# Designing an antibody Fv against a ThiS family protein

The site on this ThiS family protein from Hydrocarboniphaga mixes exposed hydrophobic side chains with charged groups and loop backbone. A binder has to cover the greasy parts without stranding polar atoms that would otherwise hydrogen-bond to water.

Target: MESMNTITIRFWGITARLAGAEQRVLQLSAGARVADAVEHLRLDATLSGELPRCAYAVGDDMVGLDHPLADGDELSVLPPVSGG

Starting Fv: VH: EVQLQESGPSLVKPSQTLSLTCSVTGDSISNMFHSWIRKFPGNKLEYMGYILYIGITYYHPSLKSRISITRDTSKNQHYLQLSSVTTEDTATYYCANDRGLYWGEGTLVTVSA VL: DIVLTQSPATLSVTPGDSVSLSCRASQSIGEVLHWYQQKSHESPRLLIKYIKDLESGIPSRFSGSGSGTDFTLSINSVETEDFGMYFCQQYYTALDTFGGGTKLEIK

The predicted pose of the binder on its target:
Amino acid sequence: MESMNTITIRFWGITARLAGAEQRVLQLSAGARVADAVEHLRLDATLSGELPRCAYAVGDDMVGLDHPLADGDELSVLPPVSGG
Amino acid sequence: EVQLQESGPSLVKPSQTLSLTCSVTGDSISNMFHSWIRKFPGNKLEYMGYILYIGITYYHPSLKSRISITRDTSKNQHYLQLSSVTTEDTATYYCANDRGLYWGEGTLVTVSA
Amino acid sequence: DIVLTQSPATLSVTPGDSVSLSCRASQSIGEVLHWYQQKSHESPRLLIKYIKDLESGIPSRFSGSGSGTDFTLSINSVETEDFGMYFCQQYYTALDTFGGGTKLEIK
């Protein structure tokens, strides 16, 4: 059985409206990176158009798509325009 | 439409602080995140850093000891400060938003004794 | 840092020629590769996002392809307004980086 990490995605601005929620929980394999979480989110057609231009943060730190995710991490999806 | 315009000195002496202003029209900067990018002689582009609408900044690691990006939402402006400049900082400086969708016209800054 | 290596540095062509510009990344960057055009005395303009998605208003003679570490911008039948600099950009890491550029010039 593959070990899974629980990642909380927090949506900001227009991405919260497109997601229909302020947050989602994802289960990702151990060793997953921000890119893997974003790949899961891109399966949602309503979000896929905005994700290319978003910035990402884990906690209070800005991160890139190569950043590893640990169990319990909170990943913020920050579109270039708030309020949207 | 969103428009960005850089302003500031065109000549700065070594060891001084370079200070540039980006004035934005067509939308509020509190709704966007903003970047500074520079183009060196020889056409090399360098992404210097950005500031988000929630105030979080990120800086190029090679610059982080001497760069500051700030903003004044009441004036709809954001600012670049680069301390301890050398001739290696001679470049055309651009402000941009939406991860490079909108760019300013650029301003050439020469660092010379 | 992720290094993007563009080649050739300069490409001299006649209008009507078809050309390909190369961008090679020092490591895999997934799909986060964009292309910009910069004409003389102008600011850069976004052409293509995510390797192959044309930005609104960009002519269909521009196309992008590639994967992994090797990426190509193609221009089918170059027009006179296409001459200038072309840059690739990645933001797979928190630090965005640009390639060194390819100058497309008239022969």

All structures and binding effects here are model predictions, and experiments might disagree. HC and LC mark the binder's heavy and light chains, and unprefixed residues are the target's. Numbering is sequential along each chain. Each candidate mutates the working design, the best one so far.

## CDR-H2 and CDR-L1

The first candidate makes HC I56F and HC T57K in CDR-H2. The starting Fv has no reliable placement, so the old contacts are unknown. By the model, the pair is more likely to bind, and it becomes the working design. HC F56 rests on M62, while HC K57 finds no lasting partner. Aromatic rings suit methionine, though neither mutation is tested alone.

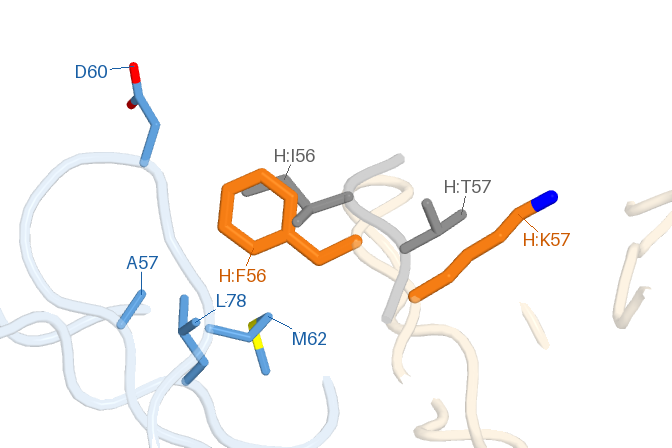
HC I56F and HC T57K near A57, M62 and L78, with old side chains gray, new ones orange and target residues blue. Dashes in these pictures mark polar contacts in a single prediction; the text goes by what most predictions agree on, which may be fewer bonds.

Next, LC V32Y replaces a CDR-L1 valine lying against L65. The model rates this far more likely to bind, and it is kept. The tyrosine reaches both L65 and P52, plausibly bridging nonpolar surfaces that valine cannot span. Elsewhere, HC I54 meets W12, HC F56 gains A57, and HC N31 moves its backbone hydrogen bond from V81 to S82.

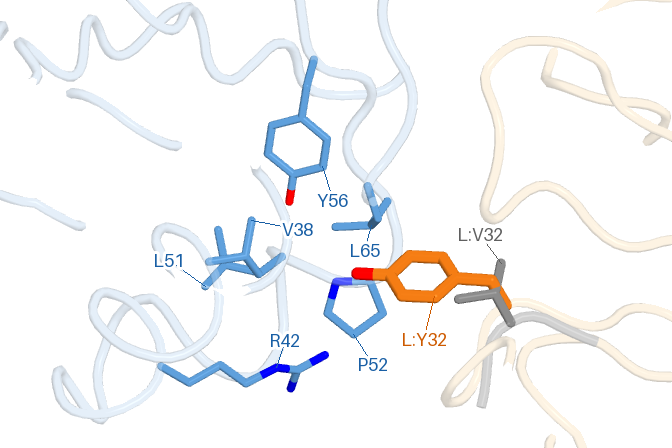
LC V32Y near P52 and L65, with the old binder overlaid on the new pose.

## The CDR3 loops and the target's tail

LC Y91F and LC A94K come together in CDR-L3, where the tyrosine hydrogen-bonds to the P52 backbone and the alanine sits against V63. Binding becomes far less likely in the model, and both are dropped. No dependable pose remains. Losing the hydroxyl or crowding V63 with a long, charged side chain could each be responsible.

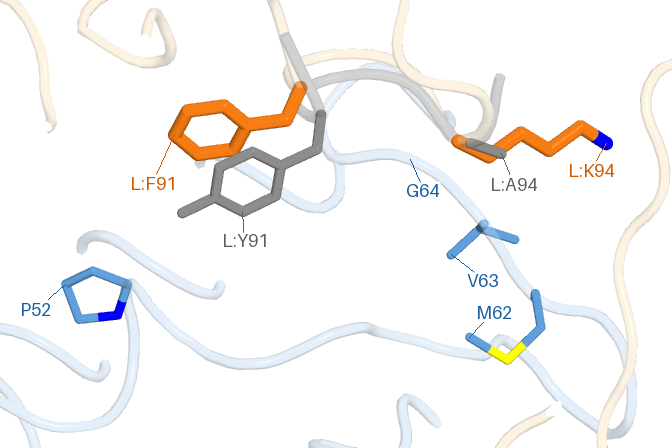
LC Y91F and LC A94K with P52, M62, V63 and G64.

HC D98S changes a CDR-H3 aspartate that only grazes P80. The candidate is predicted to be about as likely to bind, so the aspartate stays. Serine grazes P80 too, suggesting that the charge matters little here.

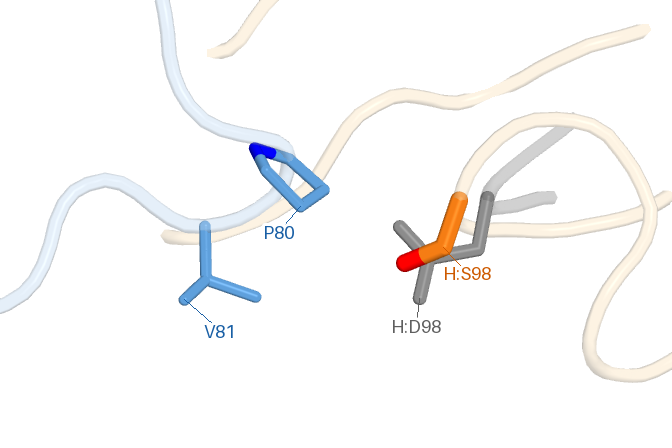
HC D98S beside P80 and V81.

Another candidate pairs HC Y53G with LC T93S. The CDR-H2 tyrosine lies along P79, V81 and S82 and hydrogen-bonds to the P79 backbone, while the threonine contacts D66. By the model, this one is far less likely to bind, and it is discarded. Glycine holds no steady contact, and serine merely brushes G64 and D66. Losing the tyrosine's hold on the C-terminal tail is a plausible cause, although the serine may contribute.

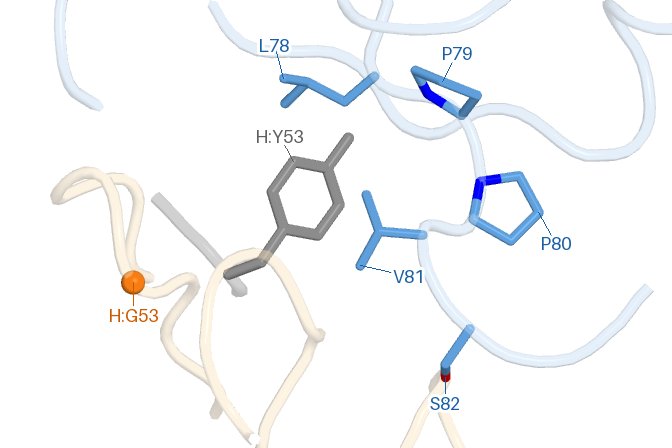
HC Y53G along the stretch from L78 to S82.

HC R99H replaces a CDR-H3 arginine in light contact with C54 and A55. The model finds binding far less likely, so arginine remains. Histidine just brushes A55, HC Y53 stops packing against P79, and LC K49 ends up near R53. The local change explains little, but a shifted pose that brings positive charges together might account for the loss.

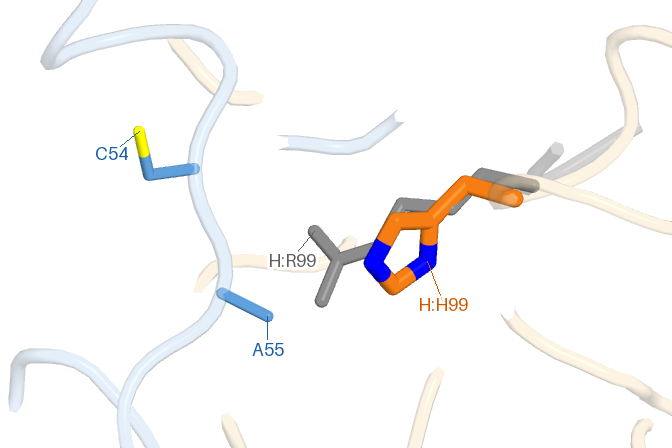
HC R99H next to C54 and A55.

HC Y53S revisits the tyrosine on the tail, alongside LC I51A at a CDR-L2 position without steady contact. This pair is far less likely to bind in the prediction and is set aside. Neither new residue engages the target. Hydrogen bonds appear elsewhere, but LC E31 loses its salt bridge to R42, and both it and LC Y32 leave P52. Serine's hydroxyl probably lacks the reach of tyrosine's.

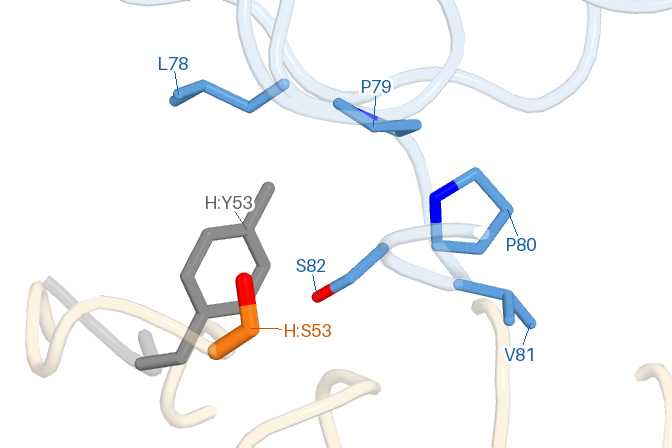
HC Y53S with P79, V81 and S82.

## Around R42, P80 and L65

LC E31F replaces the CDR-L1 glutamate that pairs with R42 and leans on P52. The modelled likelihood of binding is essentially unchanged, and glutamate stays. Phenylalanine lies against R42 and P52, while LC Y32 loses P52 and LC Y50 loses R53. The new packing seems to roughly repay what is given up.

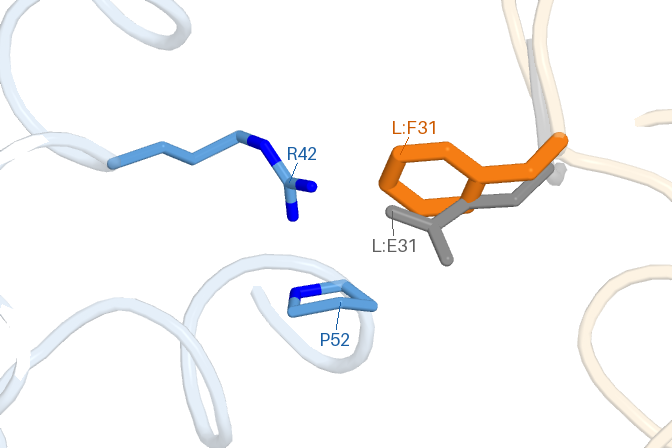
LC E31F beside R42 and P52.

HC F33G and HC Y53L alter a CDR-H1 ring resting on A55 and P80 and the tyrosine bonded to P79. The result is far less likely to bind, by the model, and is not kept. The Fv can no longer be placed reliably, perhaps because both rings help seat the tail.

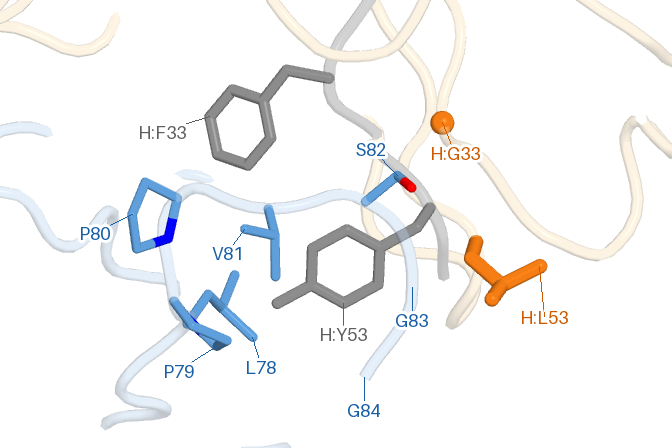
HC F33G and HC Y53L along L78 to G84.

HC I54V shortens a residue touching W12, and the accompanying LC Y92D replaces a tyrosine that covers L65 and D66 and shares a backbone hydrogen bond with L65. The model makes binding far less likely, leaving the working design unchanged. No convincing pose emerges. Aspartate would remove the ring and put negative charge near D66, though the valine's share is unknown.

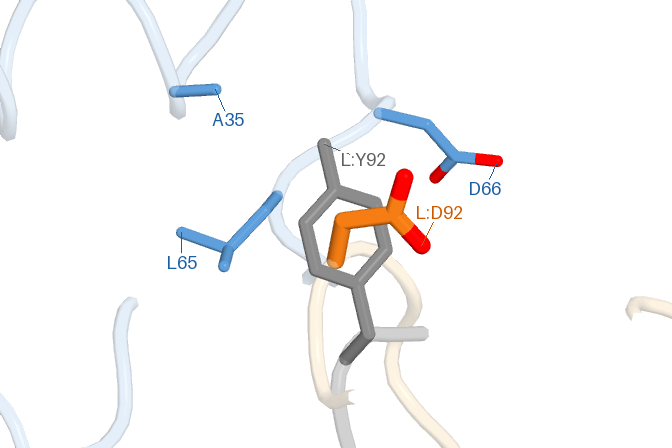
LC Y92D near A35, L65 and D66.

## The W12 edge

HC H34W and HC G55R change positions in CDR-H1 and CDR-H2 that have no steady target contact. By the model, this candidate is far more likely to bind, and it becomes the working design. HC R55 lies against W12, possibly in a cation–π interaction, and HC Y53 now reaches W12 too. HC S30 and HC M32 form backbone hydrogen bonds with S82 and P80, respectively, as HC N31 gives up its own. HC W34 has no steady contact but might reshape its loop, so either mutation could be contributing.

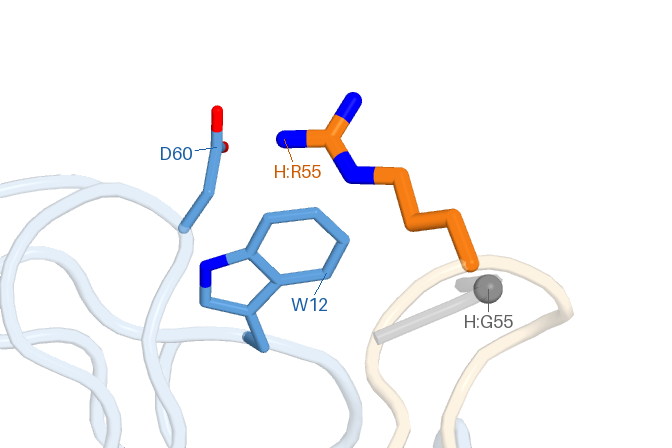
HC G55R with W12 and D60.

HC Y53W is then combined with LC Y50H. The HC tyrosine now touches W12, L78, P79 and S82 and bonds to the P79 and V81 backbones, while the LC tyrosine rests on P52. Binding is computed to be far less likely, and both tyrosines stay. Tryptophan keeps the packing and adds G13 but lacks the V81 bond. Histidine still meets P52, yet LC E31 loses R42 and P52. The missing polar interactions may outweigh the extra bulk.

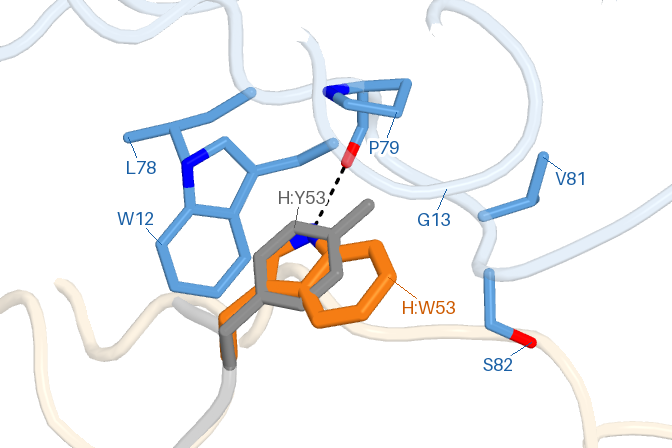
HC Y53W among W12, G13, P79 and V81.

## The light-chain face and the P79 loop

LC Y92L changes only the tyrosine lying over L65 and D66. The model judges it far less likely to bind, and it is dropped. With leucine the complex has no well-defined pose, which suggests that hydrophobicity alone cannot replace the flat ring or its hydroxyl.

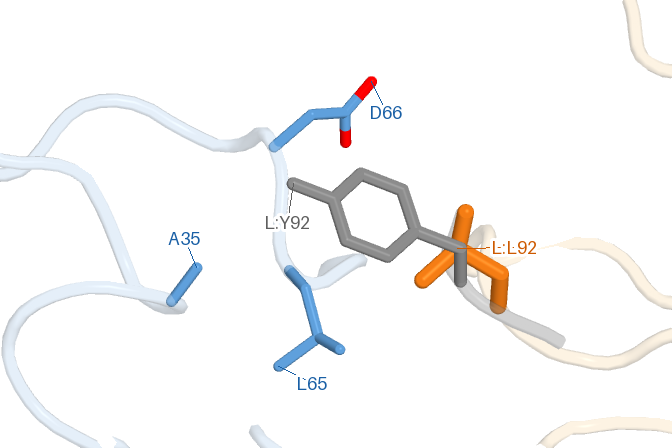
LC Y92L near A35, L65 and D66.

HC K57Y and LC Y50D replace a lysine skimming M62 and the tyrosine on P52. This candidate is less likely to bind, by the model, and is passed over. HC Y57 still only skims M62, while LC D50 keeps P52 and forms a salt bridge with R42. Despite gains elsewhere, HC R55 leaves W12 and LC Y91 loses its bond to P52, so the bridge may not cover the cost of rearrangement.

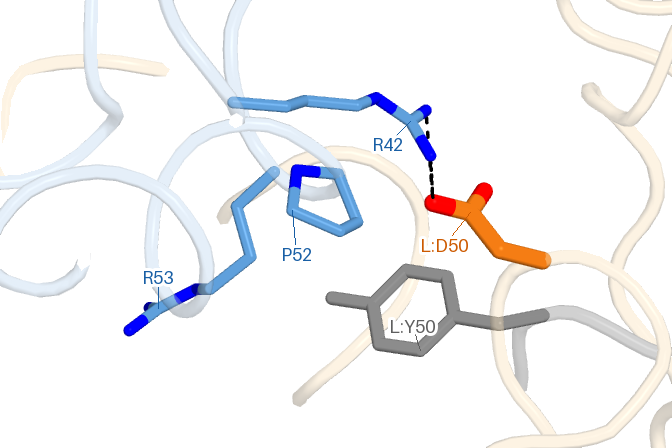
LC Y50D with R42, P52 and R53.

HC F33M and HC Y53I replace the ring on P80 and the tyrosine spanning W12 and the tail. In the prediction, binding is far less likely, and neither is retained. Methionine only brushes A55, M62 and V81, and isoleucine has no steady partner. The CDR-H1 backbone bonds to P80 and S82 disappear, as does the HC R55 contact with W12. Non-aromatic side chains appear to fit this surface poorly, at least in combination.

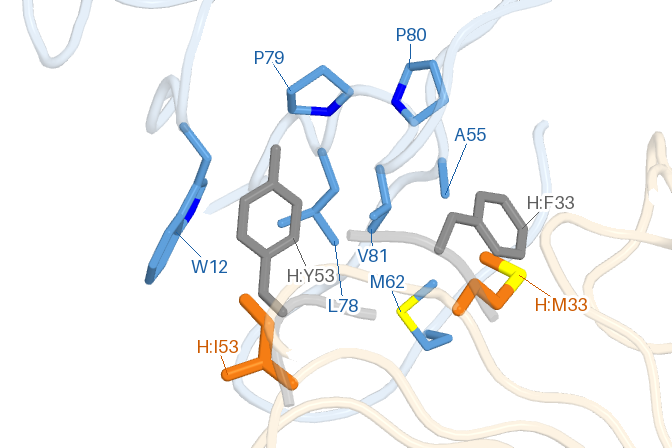
HC F33M and HC Y53I with W12, A55, M62 and L78 to V81.

## What this target wants

The best design carries HC H34W, HC G55R, HC I56F, HC T57K and LC V32Y. By the model, it is far more likely to bind than the start, and its interface is confidently predicted.

Final Fv: VH: EVQLQESGPSLVKPSQTLSLTCSVTGDSISNMFWSWIRKFPGNKLEYMGYILYIRFKYYHPSLKSRISITRDTSKNQHYLQLSSVTTEDTATYYCANDRGLYWGEGTLVTVSA VL: DIVLTQSPATLSVTPGDSVSLSCRASQSIGEYLHWYQQKSHESPRLLIKYIKDLESGIPSRFSGSGSGTDFTLSINSVETEDFGMYFCQQYYTALDTFGGGTKLEIK

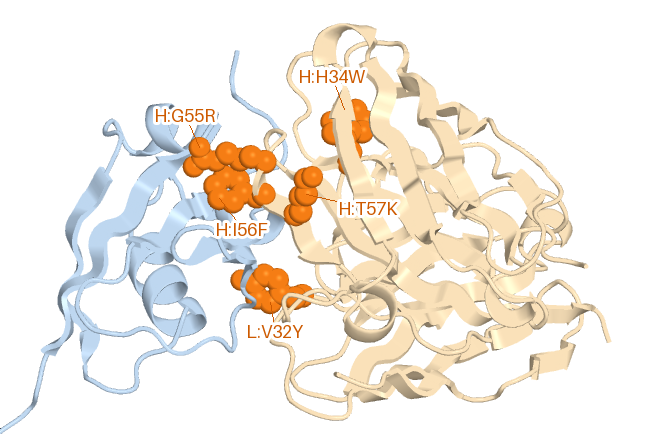
The final complex, with the target pale blue, the binder pale orange and side chains that differ from the start as orange spheres.

On the heavy-chain side, the predictions favor aromatic packing combined with hydrogen bonds to the tail's backbone. HC Y53 supplies both, and every candidate replacing it fares far worse, though each carries a second mutation. HC F33 covers P80, HC F56 spans W12, A57, M62 and L78, and HC R55 lays a long, cationic side chain on W12, in a design that also carries HC W34.

On the light-chain side, they favor tyrosines around P52 and L65, most clearly LC Y32 and LC Y92, where single mutations isolate the effect. Paired mutations give weaker support to LC Y50, LC Y91 and a small LC A94. LC E31 tolerates phenylalanine, and HC D98 tolerates serine.

The predictions argue against trading the interface rings for small or aliphatic side chains, and against assuming that an added salt bridge is a net gain. They also favor keeping HC R99, whose sparse contacts do not make it safe to replace.